A phenylalanine on one strand of the target, a T9SS type A sorting domain-containing protein from the FCB group, lay at the heart of this binding site. Around it were an isoleucine and a leucine on a loop, and a stretch of strand carrying charged and polar side chains. The binder was a 93-residue minibinder that presented three helices to this surface. All structures and changes in binding described here came from computation, not experiment.

Target sequence: MYELSQNYPNPFNPTTTLSYAIPRSGDVTLIIYNILGEEIISLVNEFKSAGRYEITWDASAQSSGIYFYRLKSGDFEETKKMVLLK

Starting binder: DEEERERERDDRLTTAALSRYSSRTLRRKLAKARRRLRRLEEKEARGESSRSLRLWIERTRPVIELIERVLRDRARTGVEPPPADDDEDDEQQ

The two are predicted to dock like this:
């Protein structure tokens, strides 16, 4: 089953881990957005085998604030909120 | 209560982040946010429904209100931040 987990730690400073699962191989995107909906970085944009994955985001260049991360693979799409507190 | 405290924290963080932009930049971002909200609402009106669509509609409206508040306060007080080196000339996307 597809899954996008809440980042940990949250709130975070300045590093957090994003976890997801895909049940079928396919193209995967995982993109970070700021509160304005502007793309900050694409952490994942590649073909991946079915499995569970973790990736760490180092937000040291960003200001404290609200950020979003969005997983998209096939027809699955989910967005979650995270809070950077420096 | 905990939920109210988190919302107040989130609003303070958002306002602080917005307050660093010049009024010129804020007006540009406001226009973009208004356009994005219209597009999201059009998708909803056509029957699209997803958790992400709902999330972005719910977040974009309060952000617009916070930008408007910052701009109103500046118009009233005449106070501007110094120009930020990270102001962009390009559109995002």
């Amino acid at each position: 089953m597809y899954e996008l987990s809440q980042n940990y730690p949250n709130p975070f400073n300045p590093t957090t881990t994003l976890s997801y699962a895909i049940p079928r191989s396919g193209d995967v995107t995982l993109i970070i957005y700021n509160i304005l909906g502007e793309e900050i970085i694409s952490l994942v944009n590649e073909f991946k085998s079915a499995g569970r994955y973790e990736i760490t985001w180092d937000a040291s260049a960003q200001s404290s604030g609200i950020y979003f991360y969005r997983l998209k693979s096939g027809d699955f799409e989910e967005t979650k909120k995270m809070v950077l507190l420096k | 209560d905990e939920e109210e405290r988190e919302r107040e924290r989130d609003d303070r963080l958002t306002t602080a982040a917005l307050s660093r932009y010049s009024s010129r930049t804020l007006r540009r971002k406001l226009a973009k946010a208004r356009r994005r909200l219209r597009r999201l609402e059009e998708k909803e009106a056509r029957g699209e429904s997803s958790r992400s669509l709902r999330l972005w509609i719910e977040r974009t409206r309060p952000v617009i209100e916070l930008i408007e508040r910052v701009l109103r306060d500046r118009a009233r007080t005449g106070v501007e931040p110094p120009p930020a080196d990270d102001d962009e000339d390009d559109e995002q996307q």

In the starting complex, the binder's third helix laid L55, W56 and R59 against that phenylalanine, F68. Its first helix met the target's I35, I66, K81, V83 and L85, and its second met L36 and E38. Each design was made from, and compared with, the best sequence so far, called the reference. All substitutions were in the binder.

## Design 1: The tail

Q92→N shortened a side chain in the binder's C-terminal tail that had no lasting contact with the target. By the model, the design was about as likely to bind as before, and the reference stood. Asparagine also stayed clear of the target, so the exchange of amides presumably had nothing to act on.

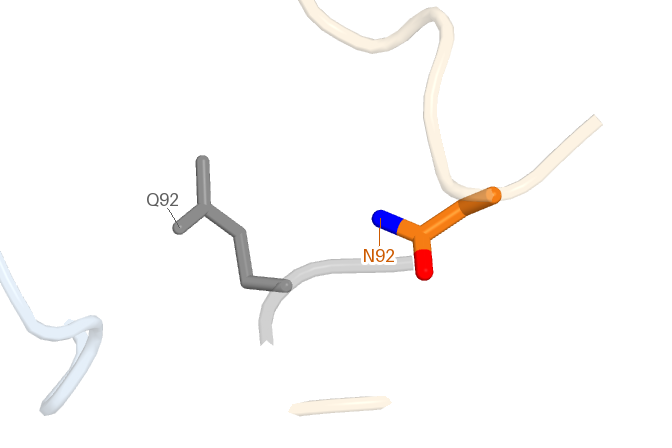
Q92→N, with the old side chain in gray and the new in orange; target residues, blue in these close-ups, are too distant to appear. Dashes in these pictures mark polar contacts in a single prediction; the discussion ignores those that don't recur across predictions.

## Design 2: Position 10

D10→W replaced a first-helix aspartate that rested against the target's I66 and formed a salt bridge with its K81. The design was far inferior by the score and was dropped. The model could not place the binder reliably, so no new contacts could be read. Losing the charge pair and forcing in a bulky ring were both plausible causes.

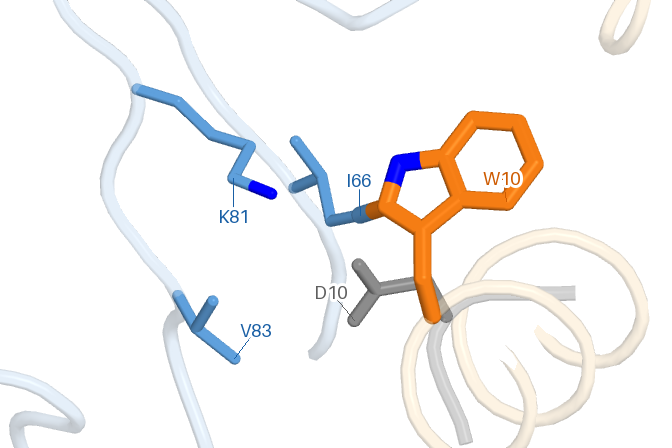
D10→W with target residues I66, K81 and V83.

## Design 3: Position 52

S52→N altered a third-helix serine that lay against the target's E77 and hydrogen-bonded to E77 and to both the side chain and backbone of T79. The score was essentially level, leaving the reference unchanged. Asparagine kept the side-chain bonds but not the backbone one, and the binder's W56 lost touch with the target's Y33. Another small polar residue could apparently do much of the serine's work.

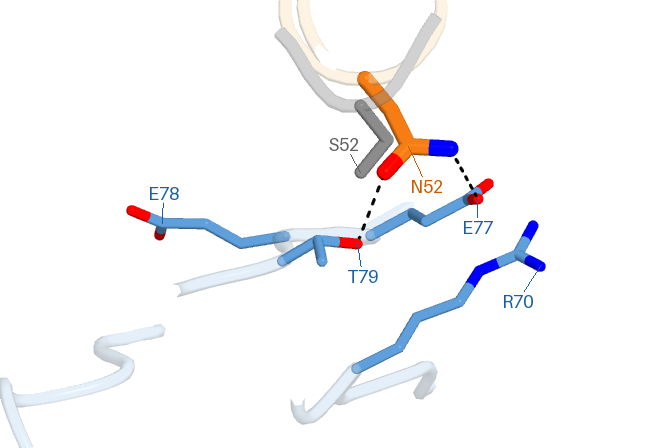
S52→N with target residues R70, E77, E78 and T79.

## Design 4: Positions 17, 52 and 55

In A17→Q/S52→D/L55→F, the first-helix alanine had made no persistent contact, the serine had bonded to the target's E77 and T79, and the leucine had leaned on its F68 and T79. The model judged this design more likely to bind, and it became the reference.

Q17 reached the target's I35, S64 and G65 and hydrogen-bonded to the backbone of I66. D52 kept a bond to T79 and gained a salt bridge with R70, although it sat near the like charge of E77. F55 met the same partners as the leucine with a broader, aromatic surface. Any of these could have helped, and their contributions could not be separated.

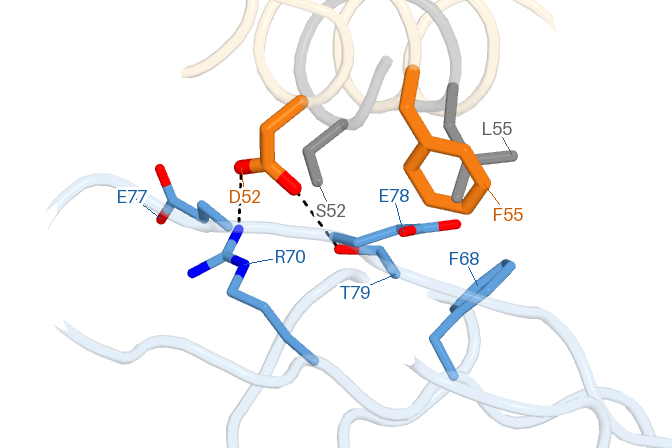
S52→D/L55→F with target residues F68, R70, E77, E78 and T79.

## Design 5: Position 17

Q17→L exchanged the new glutamine, which touched the target's I35, S64, G65 and the I66 backbone, for a hydrophobic residue. Binding became much less likely by the model, and glutamine was retained. Leucine only grazed I35 and S63. Elsewhere, the binder's D52 settled against R70, while its R51 lost a salt bridge with E78. The serines and backbone groups around position 17 probably suited a polar tip better than a branched hydrocarbon unable to hydrogen-bond.

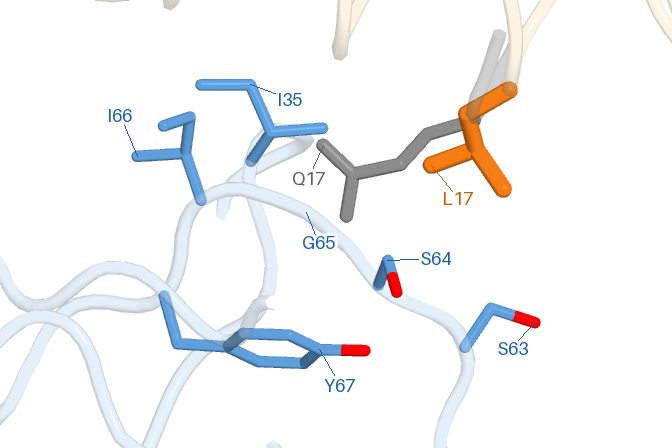
Q17→L with target residues I35, S63, S64, G65, I66 and Y67.

## Design 6: Position 20

R20→K changed a first-helix arginine that just brushed the target's S63. The design was neither superior nor inferior by the score and was not adopted. Lysine brushed S63 in the same way, as might be expected of two long, positive side chains at the rim of an interface.

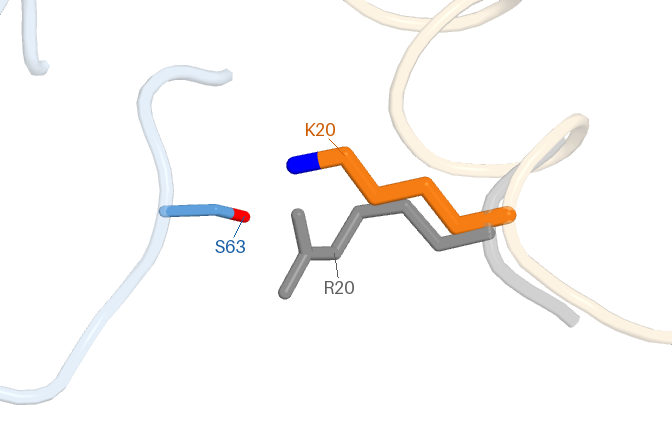
R20→K with target residue S63.

## Design 7: Position 36

R36→Y removed a second-helix arginine that hydrogen-bonded to the backbone of the target's L36. The modelled likelihood of binding hardly moved, and arginine stayed. Tyrosine lost that bond and made only faint contact with the target's R70, suggesting that the bond contributed little.

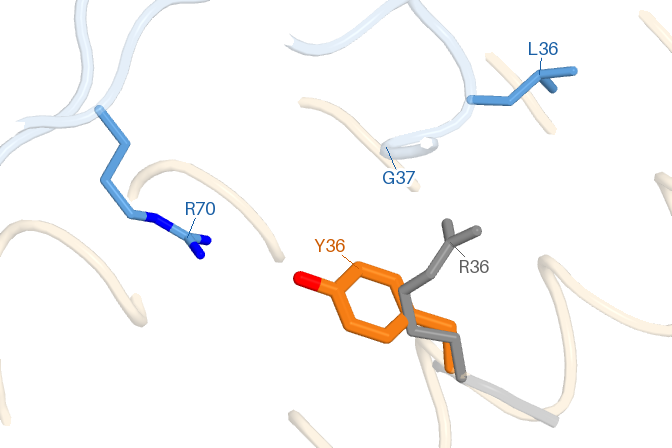
R36→Y with target residues L36, G37 and R70.

## Design 8: Position 33

A33→N placed an amide on the second helix, where alanine had no regular partner on the target. This design was superior by the score and took over as the reference. Asparagine hydrogen-bonded to the backbone of the target's L36. The binder's Y21 also came to rest against L36, and its D52 against E78. The gain may have come from the new bond or from this closer seating.

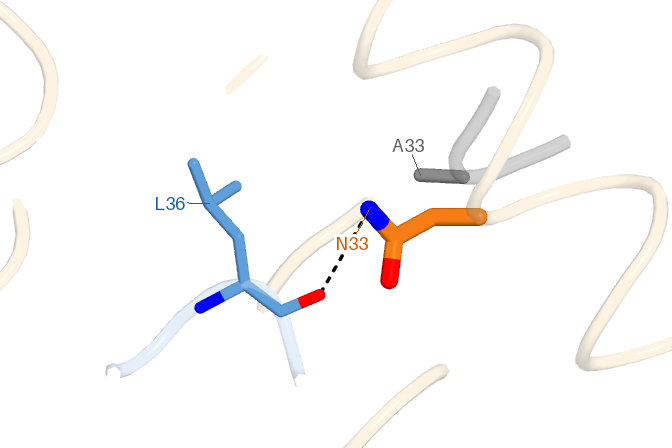
A33→N with target residue L36.

## Design 9: Position 59

R59→M replaced a third-helix arginine that lay against the target's F68 and, in this reference, hydrogen-bonded to the backbone of I35. By the model, the design was more likely to bind, so methionine was carried forward. It kept the F68 contact and gave up the hydrogen bond. A flexible, uncharged chain probably suited this hydrophobic patch better, sparing the cost of partly burying a charge.

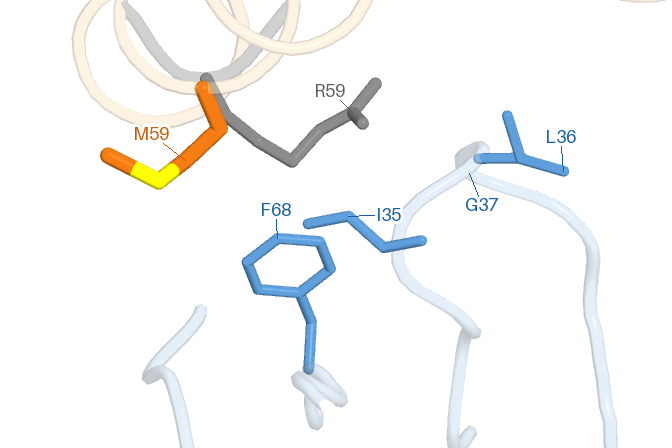
R59→M with target residues I35, L36, G37 and F68.

## Design 10: Positions 13, 18 and 63

L13→T/L18→I/V63→A changed three hydrophobic residues. On the first helix, L13 had touched the target's G65 and L85, and L18 its L36; on the third, V63 had touched I35. The score ranked the design far below the reference, and it was discarded.

T13 kept G65 but no longer reached L85, I18 still met L36, and A63 shifted from I35 to L36. The binder's Y21 lost L36, and new contacts from its T14, K29 and I67 evidently did not compensate. Reduced hydrophobic coverage was a likely cause, though this design alone could not apportion the loss.

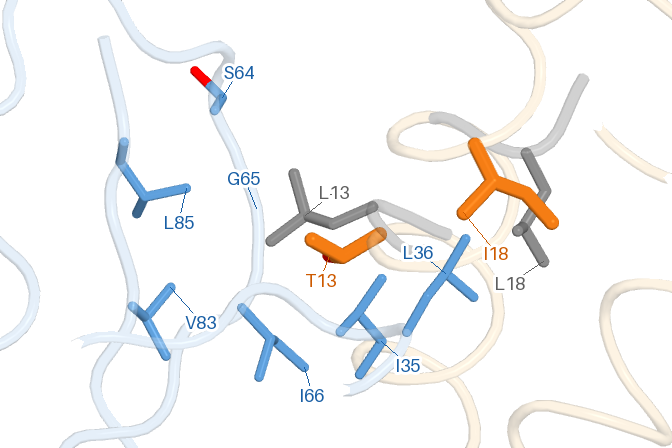
L13→T/L18→I with target residues I35, L36, S64, G65, I66, V83 and L85.

## Design 11: Position 14

T14→A trimmed a first-helix threonine that sat against the target's I35. The model found binding about equally likely, and the reference was kept. Alanine merely skimmed I35 and I66, while the binder's K29 moved against E38. The threonine's contact thus appeared dispensable.

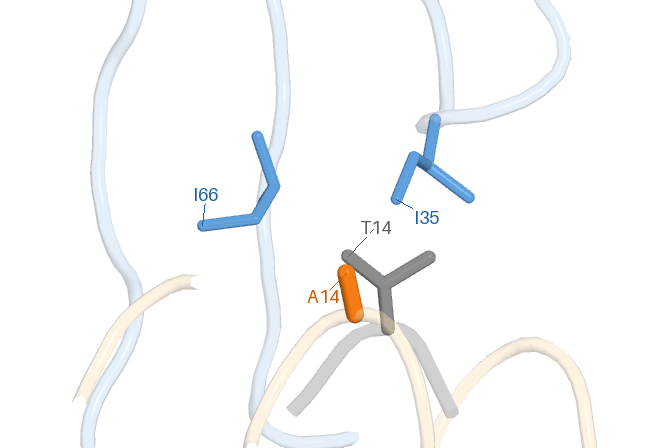
T14→A with target residues I35 and I66.

## Design 12: Position 63

V63→A, this time alone, shortened the valine that contacted the target's I35. The result was inferior by the score, so valine remained. Alanine scarcely reached I35, and the binder's I67 again gained contact with L36 as Y21 lost it. Valine's methyl groups probably filled space beside this loop. The decline was smaller than in design 10, implying that L13→T, L18→I or both had added to that loss.

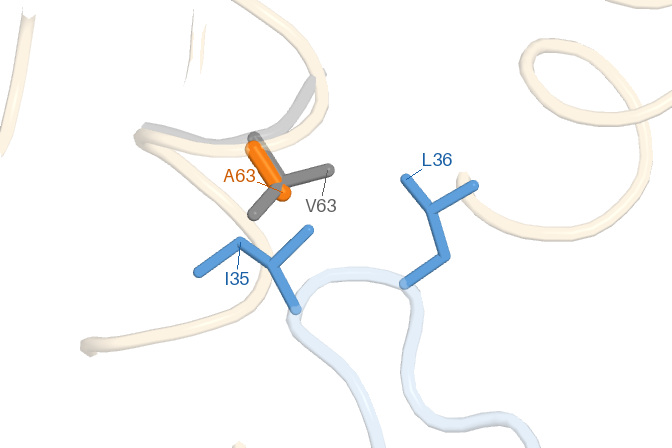
V63→A with target residues I35 and L36.

## Design 13: Position 6

E6→Q neutralized a first-helix glutamate that had no sustained contact with the target. The score showed no real difference, and the substitution was not kept. Glutamine found no partner either, so the charge was probably too remote to matter.

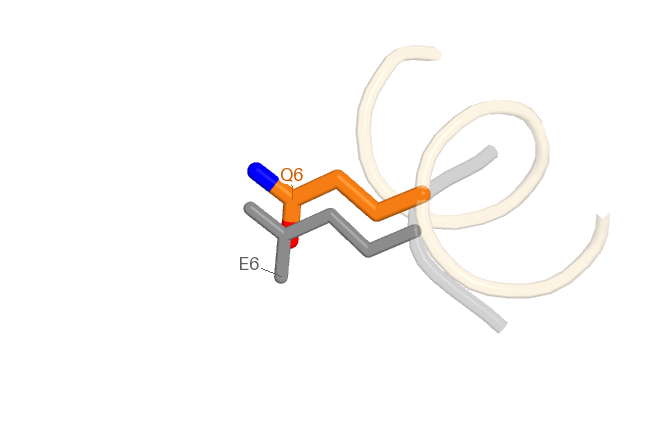
E6→Q, with no target residue near enough to be drawn.

## Design 14: Positions 17, 33 and 91

Q17→E/N33→S/E91→D came next. In the current reference, Q17 hydrogen-bonded to the target's S63, N33 only lightly touched L36, and E91 in the tail had no stable partner. The design was about as likely to bind, by the model, and did not displace the reference.

E17 made slight contact with I35, S33 stayed lightly against L36, and D91 remained free. The binder's R36 lost its bond to the L36 backbone and approached the like charge of R70. Unless opposing effects cancelled, position 17 seemed to need polarity more than a particular hydrogen bond, since glutamate was tolerated here and leucine had not been.

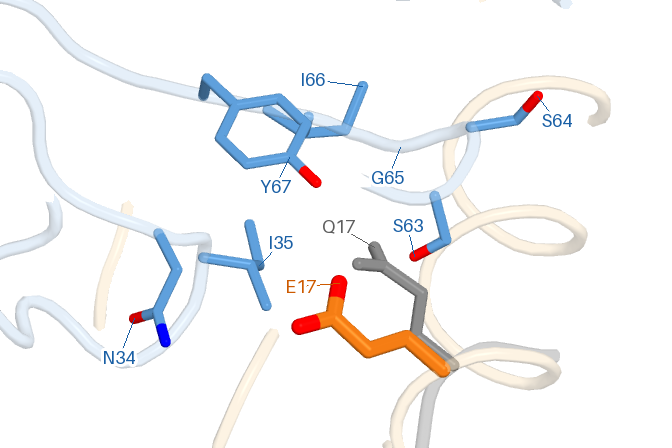
Q17→E with target residues N34, I35, S63, S64, G65, I66 and Y67.

## Design 15: Position 34

R34→Q removed a positive charge from a second-helix position that did not engage the target. The design scored on a par with the reference and was set aside. Glutamine likewise lay outside the interface, which probably explained the indifference.

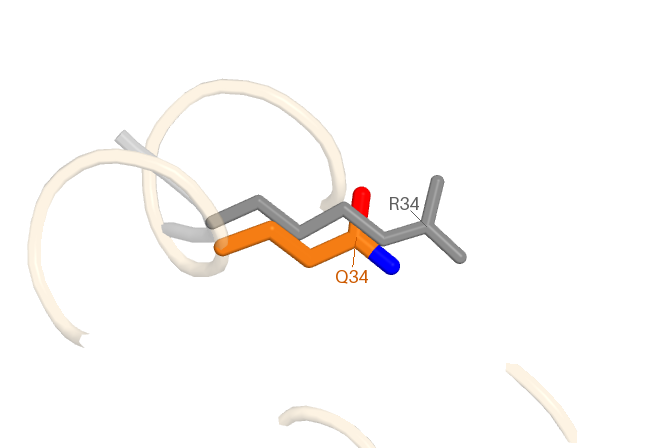
R34→Q, with no target residue close enough to show.

## Design 16: Position 52

D52→I replaced the aspartate that paired with the target's R70, lay against E77 and E78, and hydrogen-bonded to the side chain and backbone of T79. The model made this design far less likely to bind, and it was rejected. Isoleucine retained only the E77 contact, and the binder's W56 also lost a hydrogen bond to T79. Serine, asparagine and aspartate had all bonded to T79, so the likely problem was the loss of hydrogen bonding in a polar setting, more than the loss of charge alone.

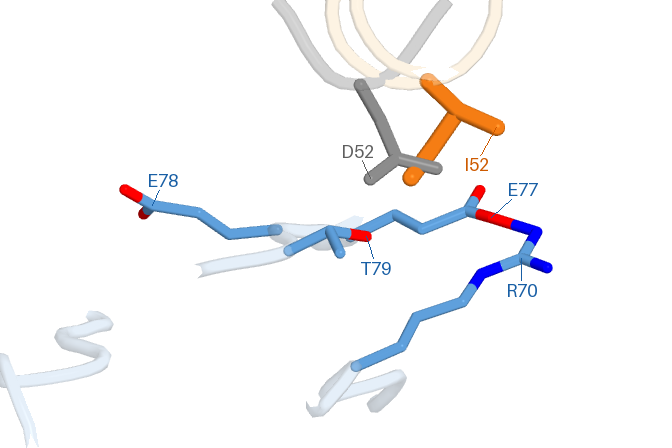
D52→I with target residues R70, E77, E78 and T79.

## What the predictions favored

The best sequence was design 9, which carried A17→Q/A33→N/S52→D/L55→F/R59→M. It was far superior to the start by the score, and its interface was modelled with confidence.

Final binder: DEEERERERDDRLTTAQLSRYSSRTLRRKLAKNRRRLRRLEEKEARGESSRDLRFWIEMTRPVIELIERVLRDRARTGVEPPPADDDEDDEQQ

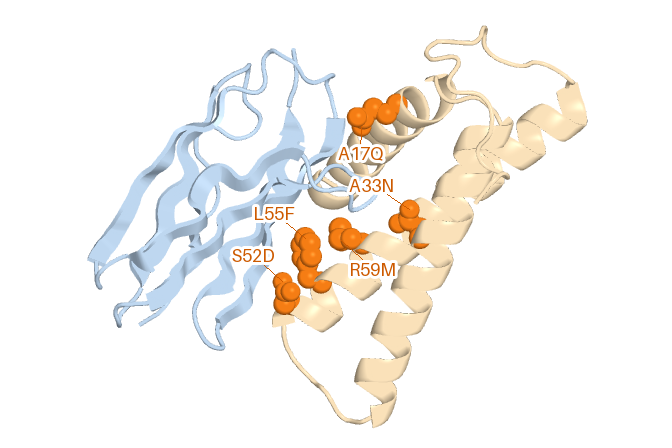
The final complex, with the target in pale blue, the binder in pale orange and the side chains that differ from the start as orange spheres.

The predictions favored a hydrophobic center bordered by polar anchors. Binder residues F55, W56 and M59 covered the target's F68, with methionine preferred to arginine at 59; F55 was never tested alone, and W56 was never varied. Valine at 63 served the target's I35 better than alanine, while L13 and L18, changed only in combination, covered its L85 and L36.

At the borders, the model favored aspartate at binder position 10 beside the target's K81, a polar side chain at 17 near the S63 loop, a small polar one at 33 beside L36, and a small hydrogen-bonding one at 52 facing R70 and T79. Substitutions at binder positions 6, 14, 20, 34, 36 and in the tail made little predicted difference. The changes to avoid, by these predictions, were bulky hydrophobic residues at 10, 17 or 52 and smaller side chains in the hydrophobic contacts.